Biochemist: The target is a cyanovirin-N domain-containing protein from the leotiomyceta fungi, possibly just one domain of it, and the binder is a 93-residue minibinder.

Target sequence: MQFSFLSFAALLAATSVNATVYLGLRTNYDGHKSQVAWTNGTPEPCSGFTTIVDSDSNPCGRDFYVDGNNGPFRFEGCGGNGLTLFRNGQFNSNCKFQSRTINCNGGAKIAQGWACY

Starting binder: GLEKALEVLKELVKKNPKAKKARKKYEKLMKEYEKLGPEGMDEDEAAYKAMDIIQDIIEGNVLSKEDIELIKKILSNLYKWEFQFFFGDLLNQ

Predicted complex (target, then binder):
């Protein structure tokens, strides 16, 4: 945790009703790709992810449910100037590149690429 | 491939000295690449980190035509076409 006064204050002031939603590309041991999502409340992303698209195809414009949250989420802005997250058809948050590798059991990996705050 | 993409990314970073965050991220990525070698570097992770660097440059600058061409070249050399999808408007100019 960064002890920046501004970072800490911003986190508290932005008390979102939604968790942070992550978007990543999962590669299975055999090379199969899928676009997956999880949240900062997901205890184990390797088993708790939601599949948006069972391929490396465009994940935008597709409704998905994650972590038992009510109402579908949807990414928008793929191929544009910025990725955004919608919930129940309404703007939820902006997304930023935030790379992270998550190594999973059985040889699977999740390449996190986006985080929506 | 990835090696070529990182080569072109070096040029993009050098041409955009005001993007100090991008330069720091590039230096960190290249330290990892040099340490791990071609076989030890996860290509998807490296590609995503390269996209982070490109994002910093886009956000910090008014892009020249040359910058756009370098970005296109980087994206065309990345392993996964799906990463390039998020920058599709740049590819279609």
């Amino acid at each position: 945790m960064q002890f920046s006064f501004l970072s800490f204050a911003a986190l508290l002031a932005a008390t979102s009703v939604n968790a942070t939603v992550y978007l990543g590309l999962r590669t299975n041991y055999d090379g199969h790709k899928s676009q997956v999502a999880w949240t900062n409340g997901t205890p184990e992303p390797c088993s708790g992810f939601t599949t948006i698209v069972d391929s490396d195809s465009n994940p935008c414009g597709r409704d998905f449910y994650v972590d038992g949250n009510n109402g579908p989420f949807r990414f928008e802005g793929c191929g544009g100037n910025g990725l955004t997250l919608f919930r129940n058809g309404q703007f939820n948050s902006n997304c930023k590149f935030q790379s992270r590798t998550i190594n999973c059991n059985g040889g699977a990996k999740i390449a996190q690429g986006w985080a929506c705050y | 491939g990835l090696e070529k993409a990182l080569e072109v990314l070096k040029e993009l970073v050098k041409k955009n000295p005001k993007a100090k965050k991008a330069r720091k991220k590039y230096e960190k990525l290249m330290k990892e690449y040099e340490k791990l070698g071609p076989e030890g570097m996860d290509e998807d992770e490296a590609a995503y980190k390269a996209m982070d660097i490109i994002q910093d440059i886009i956000e910090g600058n008014v892009l020249s035509k040359e910058d756009i061409e370098l970005i296109k070249k980087i994206l065309s050399n990345l392993y996964k076409w799906e990463f390039q999808f998020f920058f599709g408007d740049l590819l279609n100019q």

Where is the site?

Structural biologist: It spans target strands bearing L23, F97 and W114, and loops including D56–P59 and C78–G80. Every structure and effect on binding here is computed, not measured. Each variant is compared with the parent sequence, the best design so far.

Biochemist: The starting binder has no reliable pose, so its D44, in helix 3, has no assignable partner. Good or bad for binding: D44N?

Structural biologist: Bad, by prediction. The charge is gone and the pose remains uncertain, so contacts cannot say why.

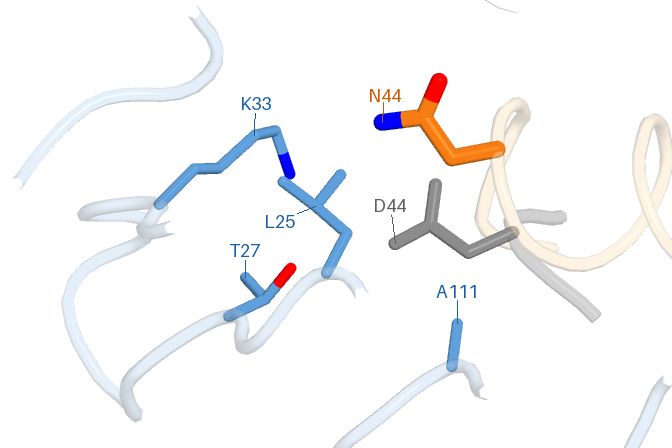
Binder mutation D44N near target L25, T27, K33 and A111, with the old side chain gray, the new one orange and target residues blue. Dashes in these pictures mark polar contacts in a single prediction; the text goes by what most predictions agree on, which may be fewer bonds.

Biochemist: W81, in helix 5, likewise has no assignable partner. Is W81P harmful or helpful to the complex?

Structural biologist: Very helpful in the model, and it enters the parent sequence. A pose emerges, though P81 only grazes target D56. Proline may restrict the backbone in a way that presents the nearby phenylalanines, or the bulky tryptophan may have been in the way.

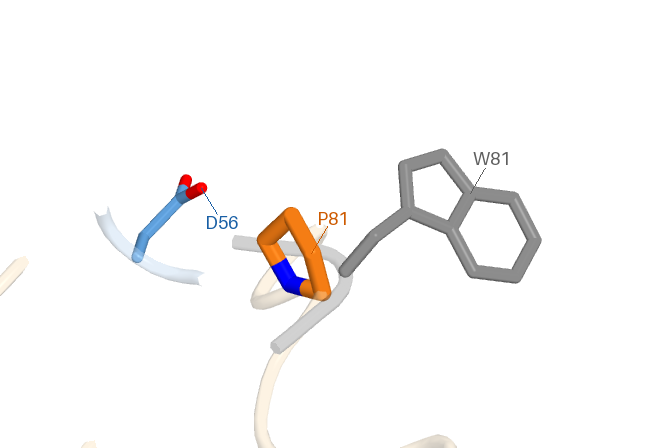
W81P beside target D56.

Biochemist: Binder F83, in helix 5, rests against target F97. Does F83L undermine what the parent sequence does well?

Structural biologist: Yes, predicted binding weakens. L83 still meets F97, and binder E45 gains a hydrogen bond to target T101, but an aromatic ring probably fits F97 better.

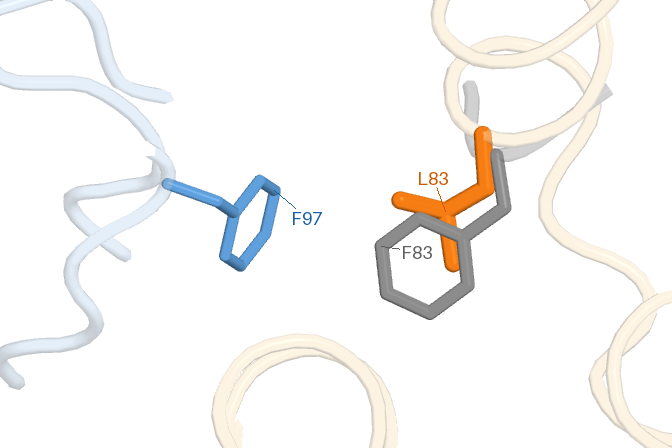
F83L beside target F97.

Biochemist: In the same helix, F85 lies against target S57, N58 and P59, with a backbone hydrogen bond to G79, while L90 brushes target N81. What happens to binding with F85N plus L90R?

Structural biologist: It is predicted to get much weaker, with no dependable pose. Losing the ring against P59 is a plausible cause, but the mutations cannot be separated.

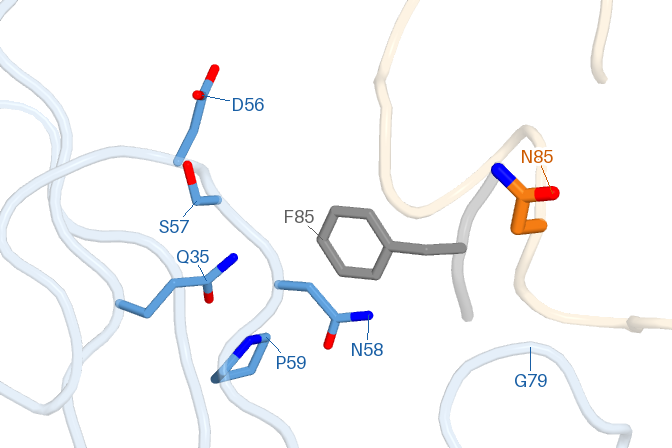
F85N overlaid on the parent's pose, near target S57, N58, P59 and G79.

Biochemist: Is F85H alone, against that same loop, good or bad?

Structural biologist: Very bad, by prediction. H85 keeps the G79 bond and the packing on S57 and N58, and adds hydrogen bonds to the target backbone at D56 and N58, but loses P59. Polar bonds apparently cannot replace nonpolar packing there.

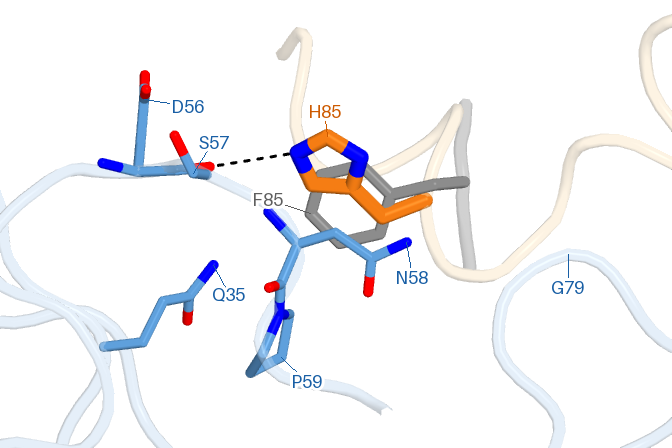
F85H with target D56, S57, N58, P59 and G79.

Biochemist: Binder F87, also in helix 5, sits against target F97 and W114. Is F87L harmful or helpful?

Structural biologist: Severely harmful in the model, and the pose becomes uncertain. Leucine is hydrophobic too, but probably lacks the broad, flat face these aromatic partners need.

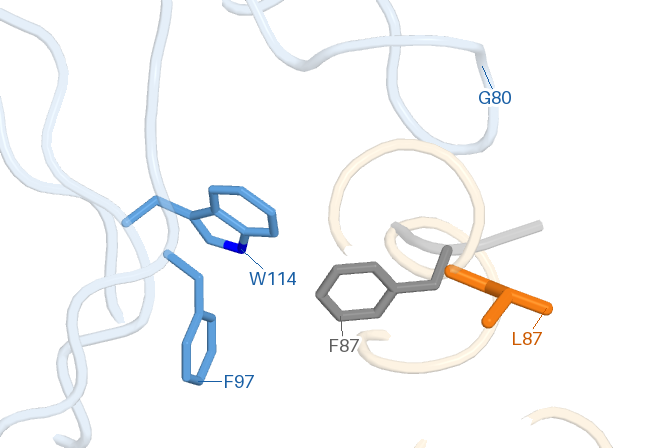
F87L near target G80, F97 and W114.

Biochemist: Back to binder L90, which only brushes target N81. Does L90G undermine the parent sequence?

Structural biologist: Yes, the predicted loss is large, with no clear pose left. So light a contact doesn't explain that; leucine may instead support the binder's own structure.

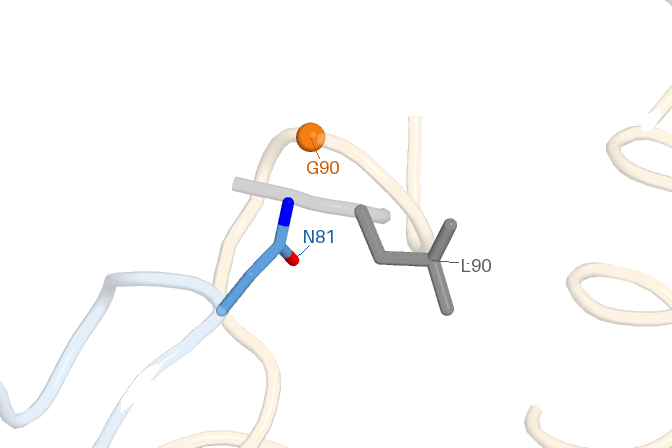
L90G overlaid on the parent's pose, beside target N81.

Biochemist: Its neighbor D89 touches target G80 and makes a backbone hydrogen bond to G79. What happens with D89E?

Structural biologist: Nothing really; predicted binding is roughly unchanged, so D89 stays. E89 keeps those contacts and reaches N81, while binder D52 gains hydrogen bonds to target S99. A backbone bond is presumably tolerant of a longer side chain.

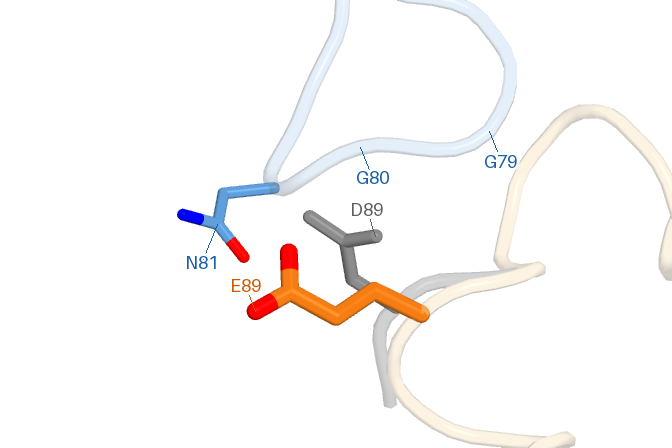
D89E with target G79, G80 and N81.

Biochemist: Binder K49, in helix 3, skims target S99, and E82, in helix 5, skims L25. Good or bad: K49L with E82M?

Structural biologist: Very bad, the model says, with no trustworthy pose. Those faint contacts don't account for it, and either lost charge could matter.

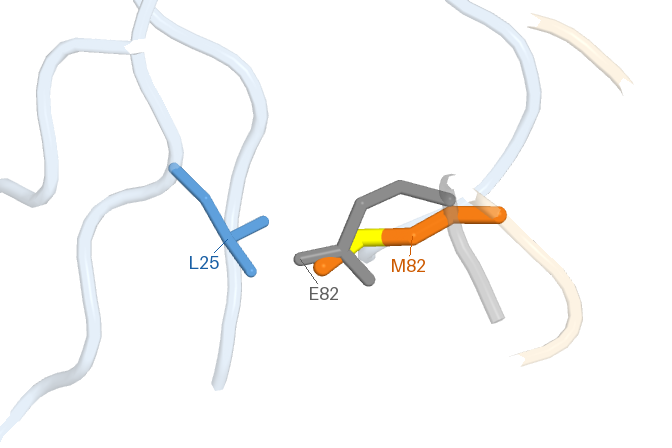
E82M beside target L25.

Biochemist: Binder D52, in helix 3, lies against target S99, while N77, in helix 4, has no lasting target contact. Are D52E and N77Y together harmful or helpful?

Structural biologist: Helpful in the prediction, and both join the parent sequence. E52 packs against Q98 and S99 and hydrogen-bonds to the S99 backbone. Binder Q55 gains a bond to the F97 backbone, though E45 loses its packing against T101. Glutamate's longer reach may help, but Y77, despite having no stable target contact, could contribute too.

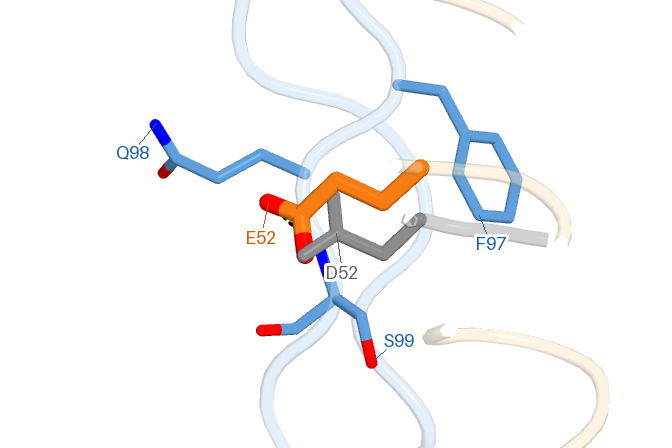
D52E with target F97, Q98 and S99.

Biochemist: With E52 now on Q98 and S99, does E52M undermine the parent sequence?

Structural biologist: Yes, heavily in the model, and the pose is no longer reliable. Methionine has the length but not the carboxylate, which suggests that polar pairing with S99 matters.

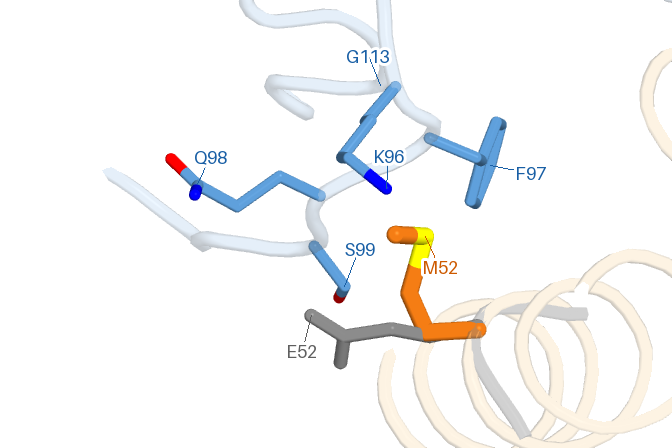
E52M overlaid on the parent's pose, near target F97, Q98 and S99.

Biochemist: Binder F86, in helix 5, nestles among target L23, P59, C78, L83 and W114. What happens if F86W is combined with E52V at the S99 contact?

Structural biologist: Predicted binding gets much weaker, with no settled pose. Tryptophan may overfill the pocket, and valine's side chain cannot hydrogen-bond; either could be enough.

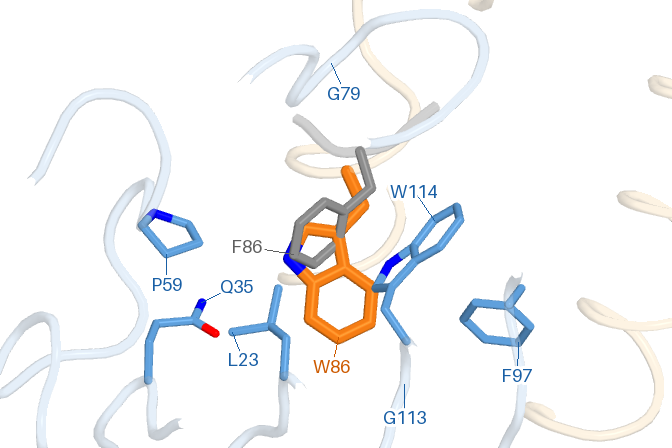
F86W near target L23, P59, F97 and W114.

Biochemist: In helix 3, Y48 covers target F97, A111, Q112 and G113, and E59 forms a salt bridge with K96. Good or bad: Y48E with E59S?

Structural biologist: Very bad, by prediction, and no pose is convincing. The pair removes both a packing ring and a complementary charge, so the blame cannot be divided.

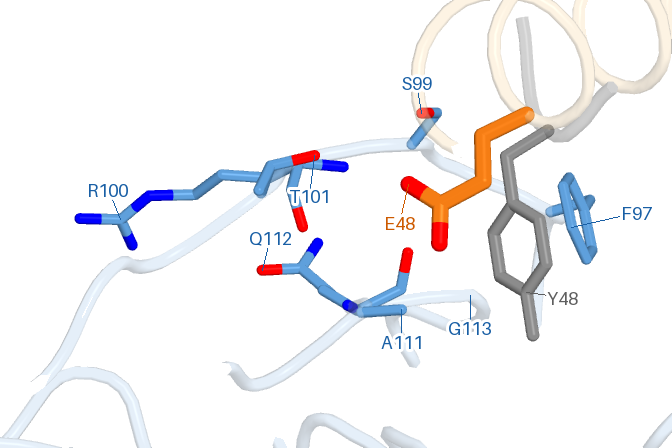
Y48E overlaid on the parent's pose, near target F97, A111, Q112 and G113.

Biochemist: Is Y48N alone, on that same patch, harmful or helpful?

Structural biologist: Strongly harmful in the model, again without a firm pose. Tyrosine matters in its own right, probably because a small polar group cannot cover that surface.

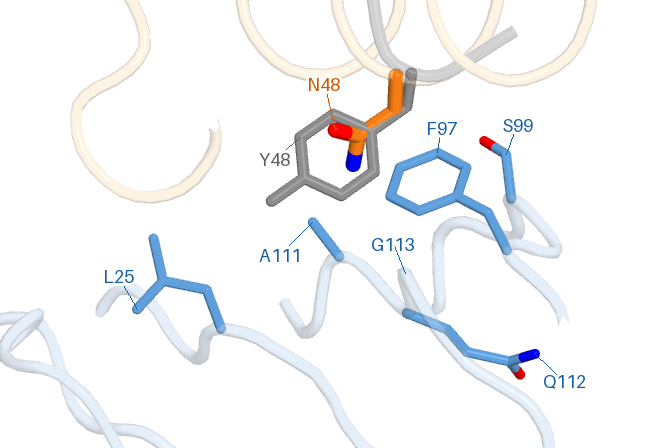
Y48N near target F97, A111, Q112 and G113.

Biochemist: Binder E45, in helix 3, grazes target S99 and T101, and G88, in helix 5, grazes G79. Does E45Y with G88P undermine the parent sequence?

Structural biologist: Yes, predicted binding falls. Y45 meets R100 and makes a backbone hydrogen bond to S99, P88 packs against G79 and G80, and binder D44 gains a salt bridge with target K33. However, D89 loses its packing against G80. Proline may distort the binder there, though neither mutation is isolated.

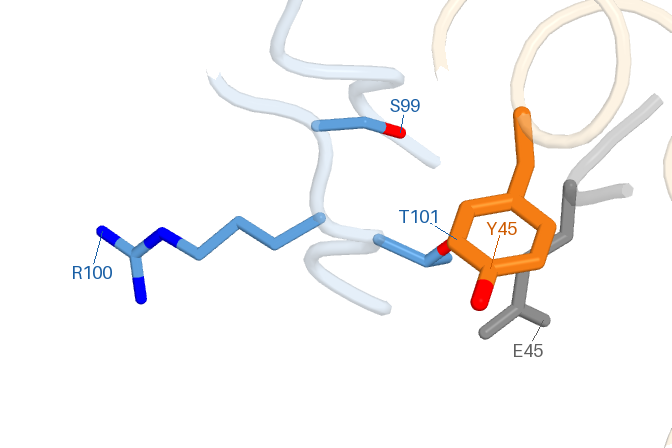
E45Y with target S99, R100 and T101.

Biochemist: What happens with E52Q, at the contact with Q98 and S99, plus F85Y, against S57–P59?

Structural biologist: Binding is expected to get much weaker, and the pose turns uncertain. Both look conservative, but position 52 may need its charge, or position 85 may not tolerate a polar hydroxyl.

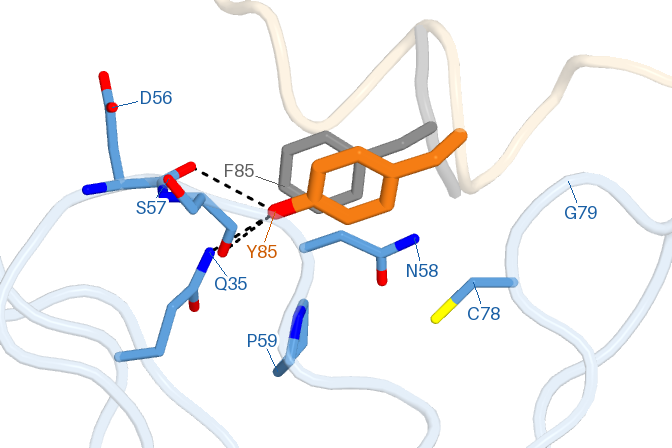
F85Y near target S57, N58, P59 and G79.

Biochemist: Binder G88 still just grazes target G79. Good or bad for binding: G88S?

Structural biologist: Very good, by prediction, and it is kept. S88 also only grazes G79, and binder K21 comes near target K96, a pairing of like charges, so contacts don't explain the gain. Serine may steady the backbone where glycine is flexible, while keeping the amide hydrogen that proline lacks.

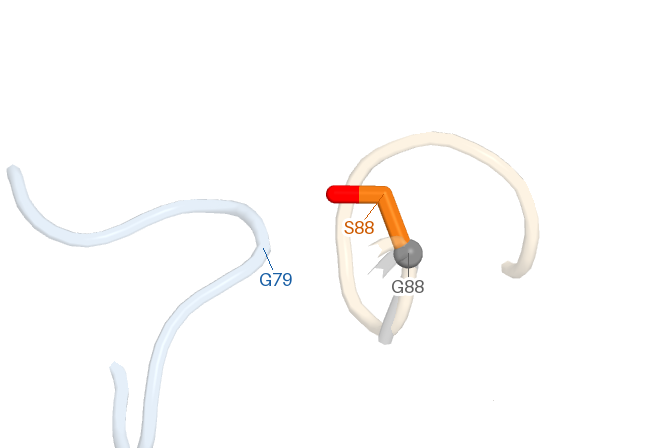
G88S beside target G79.

Biochemist: Which design is best overall?

Structural biologist: The one carrying D52E, N77Y, W81P and G88S. It has a confidently modelled interface and is predicted to bind far better than the start.

Final binder: GLEKALEVLKELVKKNPKAKKARKKYEKLMKEYEKLGPEGMDEDEAAYKAMEIIQDIIEGNVLSKEDIELIKKILSYLYKPEFQFFFSDLLNQ

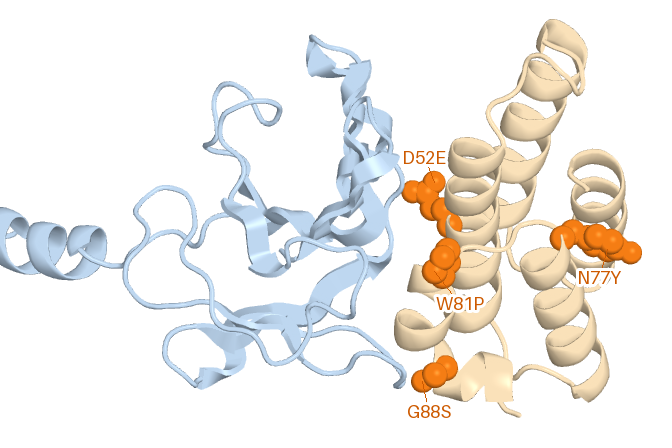
The final complex, with the target pale blue, the binder pale orange and side chains that differ from the start as orange spheres.

Biochemist: So what does this target want from a binder?

Structural biologist: The predictions favor an aromatic core. Binder Y48, F83 and F87 gather around target F97, with M51 alongside. F85 lies on the S57–P59 loop, and F86 sits among L23, P59, C78, L83 and W114. The backbones of F85, F86 and D89 hydrogen-bond to target G79.

Around that core, the modelled binder has glutamate at 52 for the S99 backbone, glutamine at 55 for the F97 backbone, and acidic D42 and E59 for target K109 and K96. The predictions also favor P81, S88 and L90, perhaps for shaping the binder, since they hardly touch the target.

They argue against leucine at 83 or 87, small or polar replacements for Y48 and F85, a nonpolar residue at 52 and glycine at 90. Extra contacts alone don't ensure better predicted binding, especially when aromatic packing is the price.